User: The target is the LpdD-like chaperone-like domain-containing protein: MKFHRVLLFTSIQMDITPVGDDLHVLLTCGGENRLGCTAFSTPVTDTDPVECETSVITDVDNPEDLFCPYIAESLCKKTGQRVLCTGGIFVENPDEHQIDKLYENVDEMIMDWVHFLD

The starting minibinder is: SMSPRQEKNMPLLKKYLKKIVKYLMKKHGKSKKEAEKIAKKIEKNVDLDMEPKSEEVLMELLKEVADSEAEA

Here is the predicted structure of the unmutated complex.
């Protein structure tokens, strides 16, 4: 299932695919289809909210891009599923407002997925 | 209520969404009604509380989303 947001300076896409009981997420930005960061979140408790452990392989060329870890952990906590997120946000030198809006729009797409399951 | 930036950007977005309707009809063979439905969905997914990089970039971003929506 693909989600899109346009932020006027770039766009972001989140492609969420079930893999059995697990989730795969591909995060792309501005029409660039490449990998970057990789994050894998696993539930470690049966509590509500679920506690998750997240492993990260940073993008050597863009080590400050932590959107995939954020997405993987957020979906893991909200669904109790294992989540693998790959890709990245490839905006050059984003300002604080741009970063805040990127996270806001990512959160909206995560919530759209969660509400779709309801 | 929209911020001043959102109010400035809404007419610009609507101008380019009219072009996106024609684009969807020409490239994707959509009827006018279906193209307008897609353009309305795109409008809801645009964050107007931002500064556009350029009108050319905005049109390219809207075409990318339109192509993806037309294929869904």
């Amino acid at each position: 299932m693909k989600f899109h947001r346009v932020l006027l300076f770039t766009s972001i896409q989140m492609d969420i695919t079930p893999v059995g009981d697990d989730l795969h997420v591909l995060l792309t930005c501005g029409g660039e289809n490449r990998l970057g960061c990789t994050a894998f979140s696993t539930p470690v408790t049966d509590t509500d909210p679920v506690e998750c452990e997240t492993s990260v392989i940073t993008d050597v060329d863009n080590p400050e891009d932590l959107f995939c870890p954020y997405i993987a952990e957020s979906l893991c906590k909200k669904t109790g599923q294992r989540v693998l997120c790959t890709g990245g946000i490839f905006v050059e030198n984003p300002d604080e407002h741009q970063i805040d809006k990127l996270y806001e729009n990512v959160d909206e797409m995560i919530m759209d997925w969660v509400h779709f399951l309801d | 209520s929209m911020s001043p930036r959102q109010e400035k950007n809404m007419p610009l977005l609507k101008k380019y969404l009219k072009k996106i309707v024609k684009y969807l009809m020409k490239k994707h063979g959509k009827s006018k009604k279906e193209a307008e439905k897609i353009a309305k969905k795109i409008e809801k997914n645009v964050d107007l509380d931002m500064e556009p990089k350029s009108e050319e970039v905005l049109m390219e971003l809207l075409k990318e989303v339109a192509d993806s929506e037309a294929e869904a």

Expert: All structures and binding outcomes here are computed predictions, with no measured affinities behind them.

User: In the binder's loops, S3 has no steady target contact, while M50 packs against target L7, L8, F9, H97, Q98 and K101. Would S3T/M50Q lose grip on the target?

Expert: Yes, its predicted grip loosens, so the starting design remains the reference. Q50 hydrogen-bonds to the backbone of target L8 but leaves H97 and Q98, and binder V46, D47 and L61 lose some packing. Glutamine may fill this partly hydrophobic site less well, though the pair does not separate the two mutations.

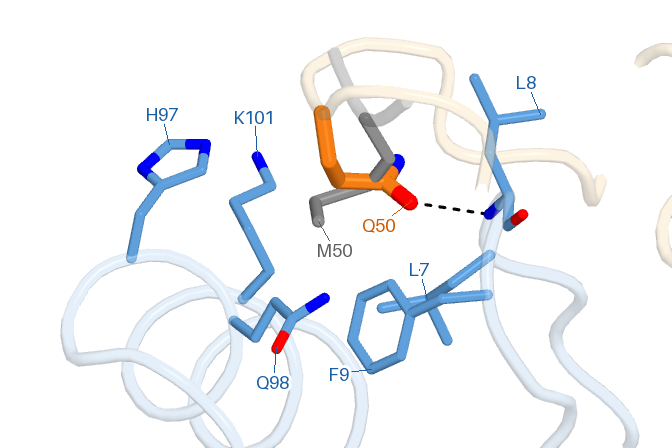
M50Q beside target L7, L8, F9, H97, Q98 and K101, with the old side chain gray, the new one orange and target residues blue. Throughout, dashed lines are the polar contacts of just the one model drawn; the text goes by what most predictions agree on, which may be fewer bonds.

User: Binder P52 rests on target L8, and K53 pairs with the L8 backbone and lies against F9. Does P52M/K53W favour binding or disfavour it?

Expert: It strongly disfavours predicted binding. No reliable bound arrangement emerges. Losing proline's rigidity may unsettle the loop, or tryptophan may be too bulky for it.

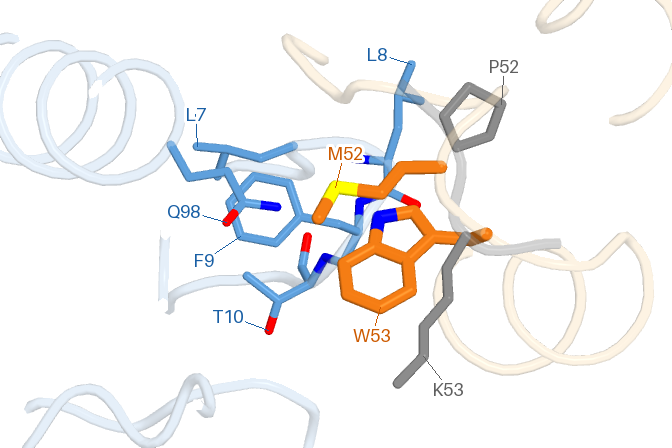
P52M/K53W laid onto the earlier design's pose, beside target L7, L8, F9, T10 and Q98.

User: Binder D49 makes a salt bridge with target K101 and a backbone hydrogen bond to H97. L61, in the binder's third helix, touches target V6, L8, T10 and S11. Is D49E/L61K beneficial, detrimental or neutral?

Expert: Highly detrimental in the prediction, with no dependable placement on the target. Lysine may bring a charge into a largely nonpolar contact, and the longer glutamate could strain the salt bridge.

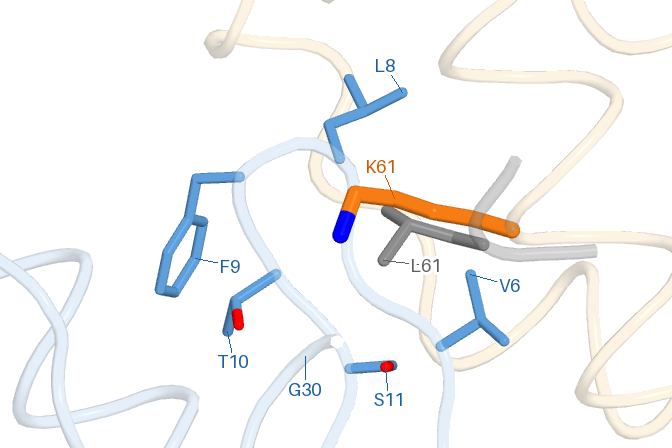
L61K among target V6, L8, F9, T10, S11 and G30.

User: Binder loop residue D47 pairs backbones with target V6, touches L7, forms a salt bridge with K101 and hydrogen-bonds to N105, close to the like-charged E104. Is D47S predicted to strengthen or weaken binding?

Expert: It is predicted to weaken it greatly, leaving the complex uncertain. Serine removes the repulsion from target E104, but the attraction to K101 and the reach to N105 probably matter more.

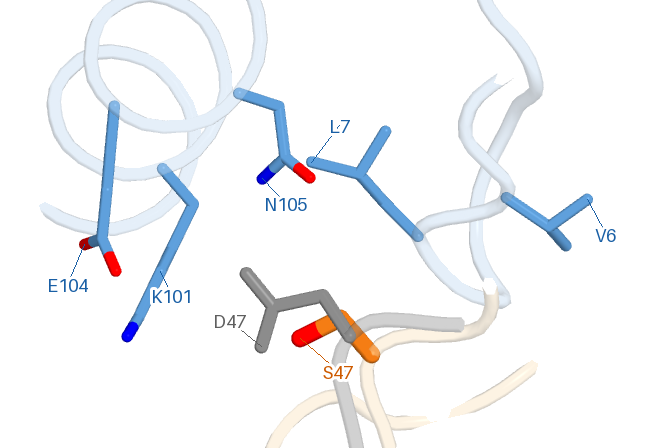
D47S near target V6, L7, K101, E104 and N105.

User: N45, in the binder's second helix, lies against target R5, hydrogen-bonds to it and pairs backbones with V6. Binder E64 hydrogen-bonds to the backbone of target G31. Should N45G/E64D count as a gain-of-binding variant?

Expert: Yes, it gains predicted binding and becomes the reference. G45 keeps only the backbone bond, and D64 just grazes target G30 and G31. Binder E69 gains a hydrogen bond to target H4, while binder V46 leaves target L8. These contacts do not readily explain the gain.

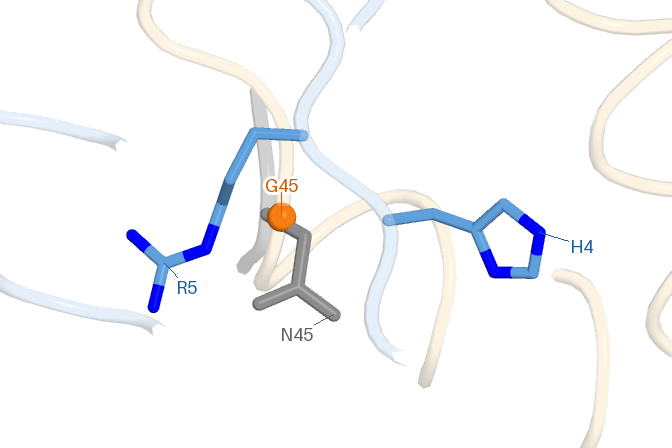
N45G beside target H4 and R5.

User: Binder L48 only brushes target L8, whose backbone pairs with that of binder K53. Is L48Q/K53M expected to keep, gain or lose binding?

Expert: It is expected to lose a great deal, and no convincing complex forms. Methionine could make the same backbone bond, so the contacts give no clear cause. Either mutation might alter the loop's shape.

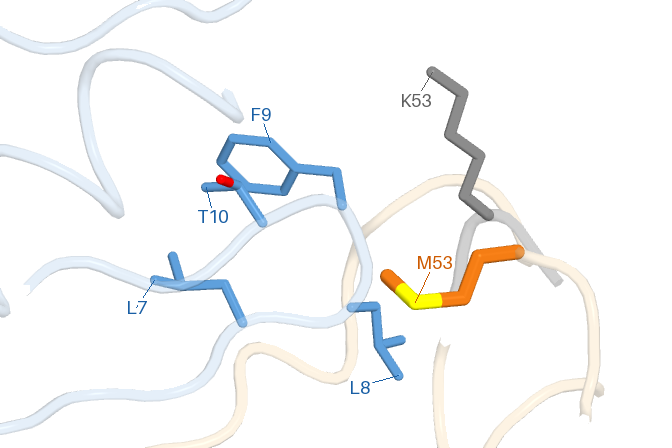
K53M next to target L7, L8, F9 and T10.

User: Binder M50 still sits against target L7, L8, F9, H97, Q98 and K101. Would M50Q alone loosen the grip?

Expert: Yes, the modelled grip loosens sharply. Q50 again trades target H97 and Q98 for a hydrogen bond to the L8 backbone. Binder L48 and V65 gain some packing, but G45 loses its backbone bond to target V6, and binder L61 leaves target V6 and L8. The mutation seems to disturb the fit along this stretch of the target.

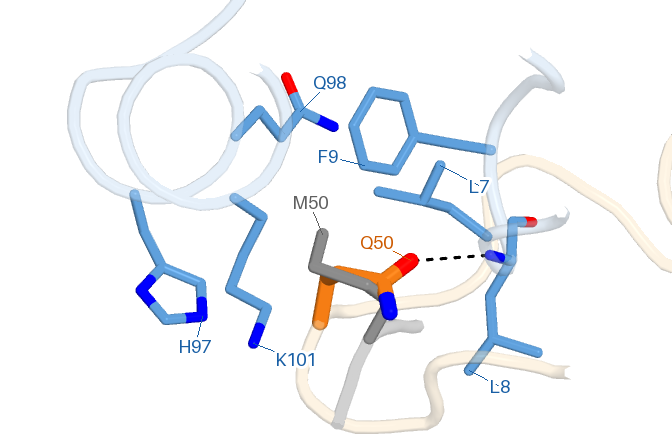
M50Q with target L7, L8, F9, H97, Q98 and K101.

User: V65, in the binder's third helix, touches target H4. If it changes along with that same methionine, does M50Q/V65F favour binding or disfavour it?

Expert: It favours predicted binding, and both mutations enter the reference. F65 spans target H4 and V6. Q50 touches target L7, L8, F9, H97 and K101 and hydrogen-bonds to the L8 backbone. Nearby packing shifts, and binder S68 loses its hydrogen bond to target H4. Since M50Q alone does badly on the same background, V65F accounts for the turnaround, probably because its ring covers more of the target's strand.

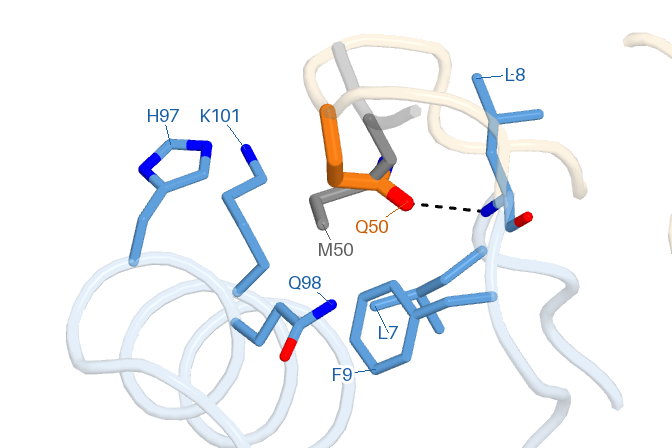
M50Q, within M50Q/V65F, beside target L7, L8, F9, H97, Q98 and K101.

User: Binder G45 makes just the backbone bond to target V6. Choose one label for the reversal G45N: beneficial, detrimental or neutral.

Expert: Beneficial, as computed, and it is carried forward. N45 keeps that bond and recovers its packing and hydrogen bond with target R5. It may also steady the helix better than glycine. This hints that E64D drives the earlier N45G/E64D gain, though E64D is not tested alone.

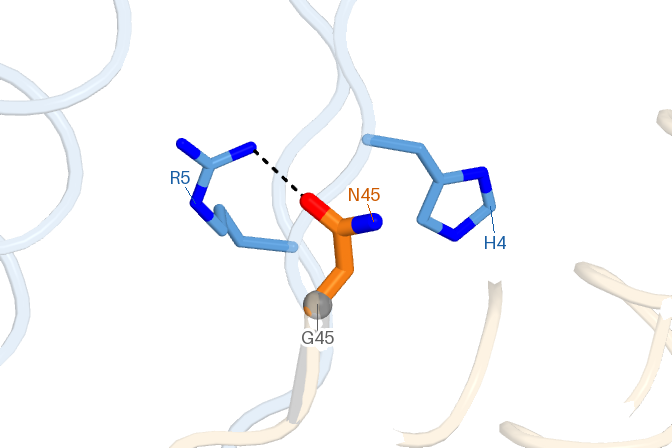
G45N beside target H4 and R5.

User: Binder S3 still has no lasting contact with the target. Is S3T alone predicted to strengthen or weaken binding?

Expert: Neither; predicted binding stays about the same, and the reference keeps serine. T3 makes no steady contact either, which points to M50Q as the likely cost in S3T/M50Q.

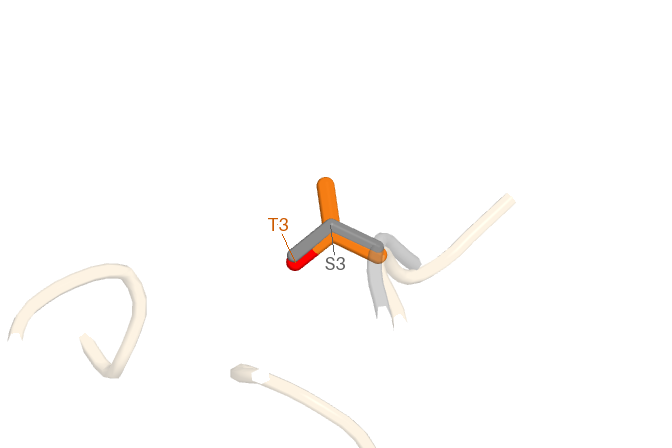
S3T, with no target residue close enough to draw.

User: Binder M2, in the same loop, also lacks a steady partner. Should M2L be considered a gain-of-binding variant?

Expert: No, the predicted effect is neutral, so M2 stays. Leucine likewise finds no partner, presumably because this end of the chain lies away from the interface.

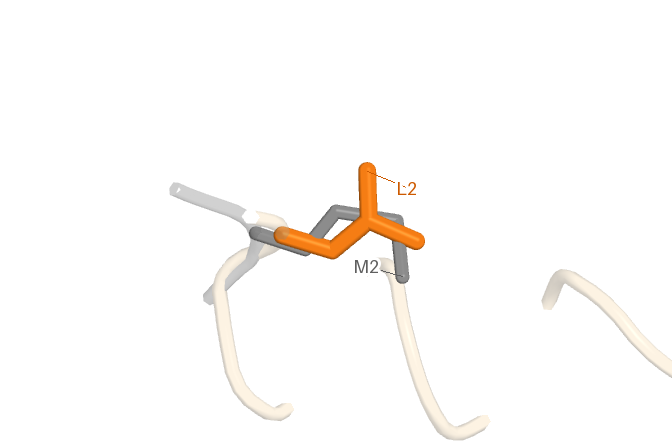
M2L, with no target residue within drawing range.

User: Binder L48 makes only glancing contact with target L8. Is L48A expected to keep, gain or lose binding?

Expert: It is expected to gain binding, and becomes the reference. A48 settles against target L8, although binder Q50 loses its packing there and binder L61 leaves target V6. A small side chain may let the loop sit more snugly.

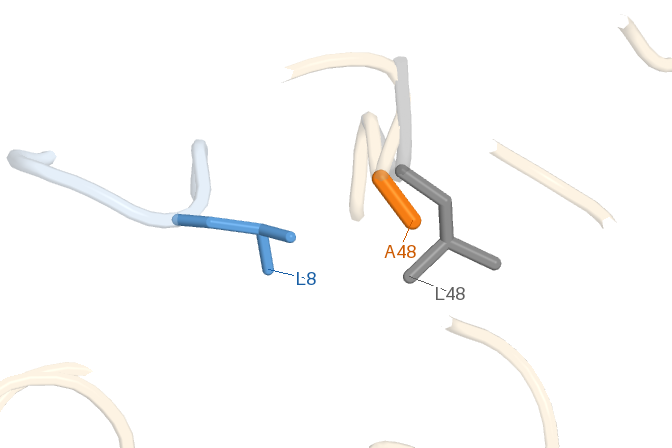
L48A next to target L8.

User: Binder F65 covers target H4 and V6. If F65W were made, would it lose grip?

Expert: Yes, its predicted grip is far looser. W65 touches the same residues, and binder R5 and Q50 gain packing on target H97 and L8 respectively. However, binder N45 loses its packing on target R5 and its backbone bond to V6, and binder D47 no longer packs against target N105. The larger ring may push the binder out of alignment with the strand.

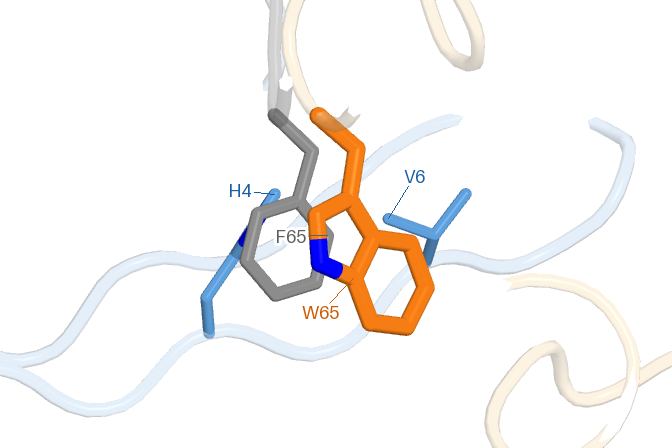
F65W against target H4 and V6.

User: Binder N45 hydrogen-bonds to target R5, packs against it and pairs with the V6 backbone. Does N45D favour binding or disfavour it?

Expert: It heavily disfavours modelled binding. D45 keeps the packing and backbone bond and forms a salt bridge with target R5, so the contacts do not explain the loss. Perhaps stripping water from the new charge costs more than the bridge returns.

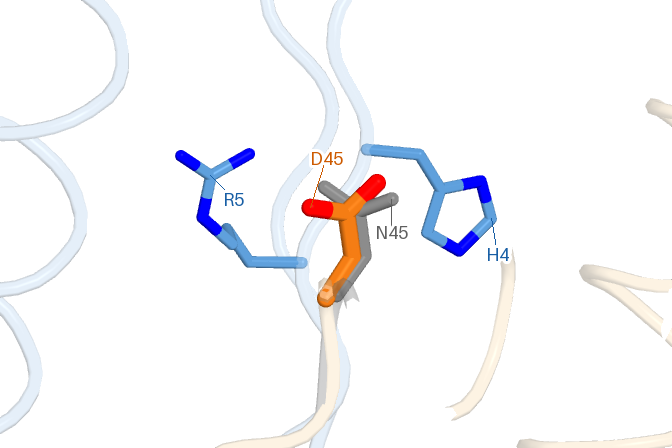
N45D beside target H4 and R5.

User: Binder D47 engages the backbone of target V6, along with K101 and N105, and remains near E104. Is D47P beneficial, detrimental or neutral?

Expert: Severely detrimental, by prediction, with no trustworthy bound structure. Proline has neither a backbone NH nor a charge, so it probably disrupts the backbone pairing as well as removing the salt bridge.

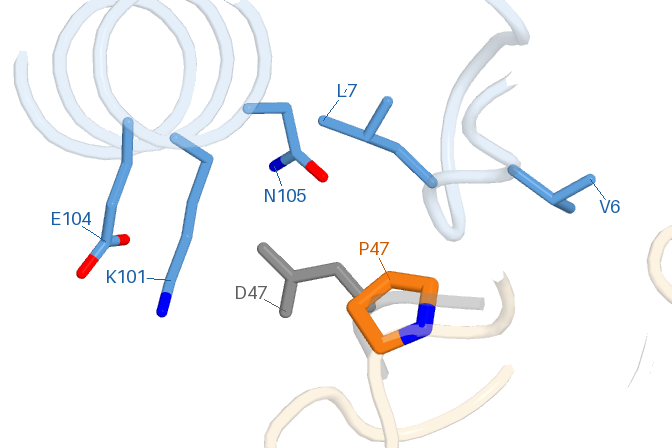
D47P near target V6, L7, K101, E104 and N105.

User: Binder P52 leans on target L8, and binder L62, in the third helix, scarcely reaches target V6. Is P52F/L62P predicted to strengthen or weaken binding?

Expert: It is predicted to weaken it drastically, and the binder cannot be placed with confidence. Proline at 62 may break the helix, while removing it at 52 may loosen the loop. The pair cannot show which matters.

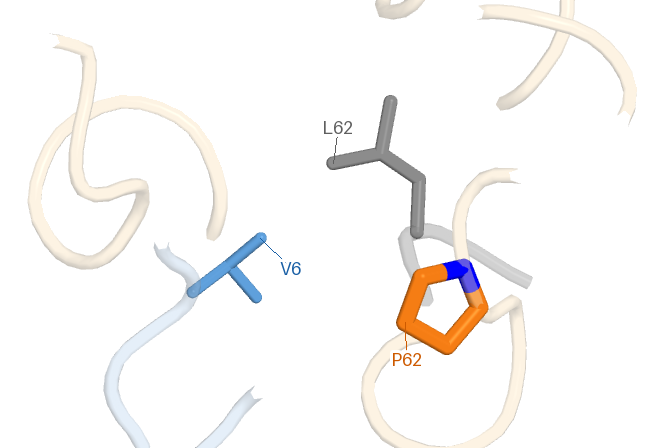
L62P near target V6, with the variant laid onto the earlier design's pose.

User: The ring of binder F65 lies on target H4 and V6. Should F65E count as a gain-of-binding variant?

Expert: No, predicted binding falls steeply. E65 touches both residues and hydrogen-bonds to target H4, and some packing appears elsewhere. As with tryptophan, though, binder N45 loses its packing on target R5 and its bond to V6, and binder D47 its packing on target N105. A flexible, charged side chain probably supports this fit less well than a phenyl ring.

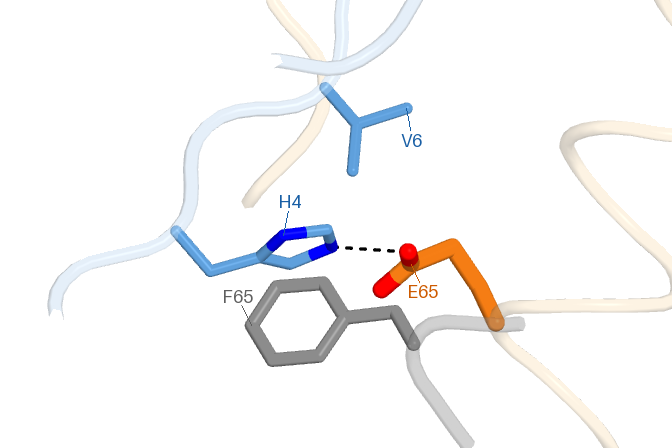
F65E against target H4 and V6.

User: Which design is best overall?

Expert: The one carrying L48A/M50Q/E64D/V65F. It has a confidently modelled interface and is predicted to bind far better than the start.

Its sequence is: SMSPRQEKNMPLLKKYLKKIVKYLMKKHGKSKKEAEKIAKKIEKNVDADQEPKSEEVLMELLKDFADSEAEA

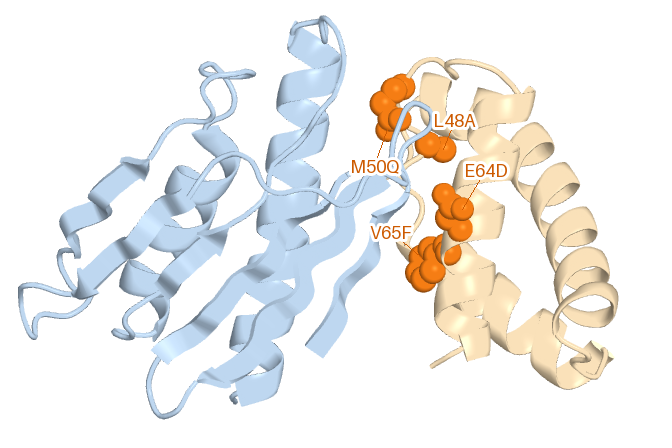
The whole final complex, with the target pale blue, the binder pale orange and side chains that differ from the start as orange spheres.

User: What does this target want from a binder?

Expert: The predictions favour a binder that pairs its backbone with target V6, through positions 45 and 47, and with target L8, through 53. Along that stretch, they prefer asparagine to glycine or aspartate at 45, facing target R5, aspartate at 47 for target K101 and N105, and a small alanine at 48 against target L8. At binder position 65, phenylalanine suits target H4 and V6 better than valine, tryptophan or glutamate. Glutamine at 50 fares well only alongside F65, and is never shown to beat methionine.

The predictions argue against removing the charge at binder 47, adding one at 45, or putting extra bulk or a negative charge at 65. Binder D49, P52, K53, L61 and L62 seem best kept, especially avoiding charge at 61 and proline at 62, though that evidence comes only from paired mutations. Conservative changes at binder positions 2 and 3 make little predicted difference.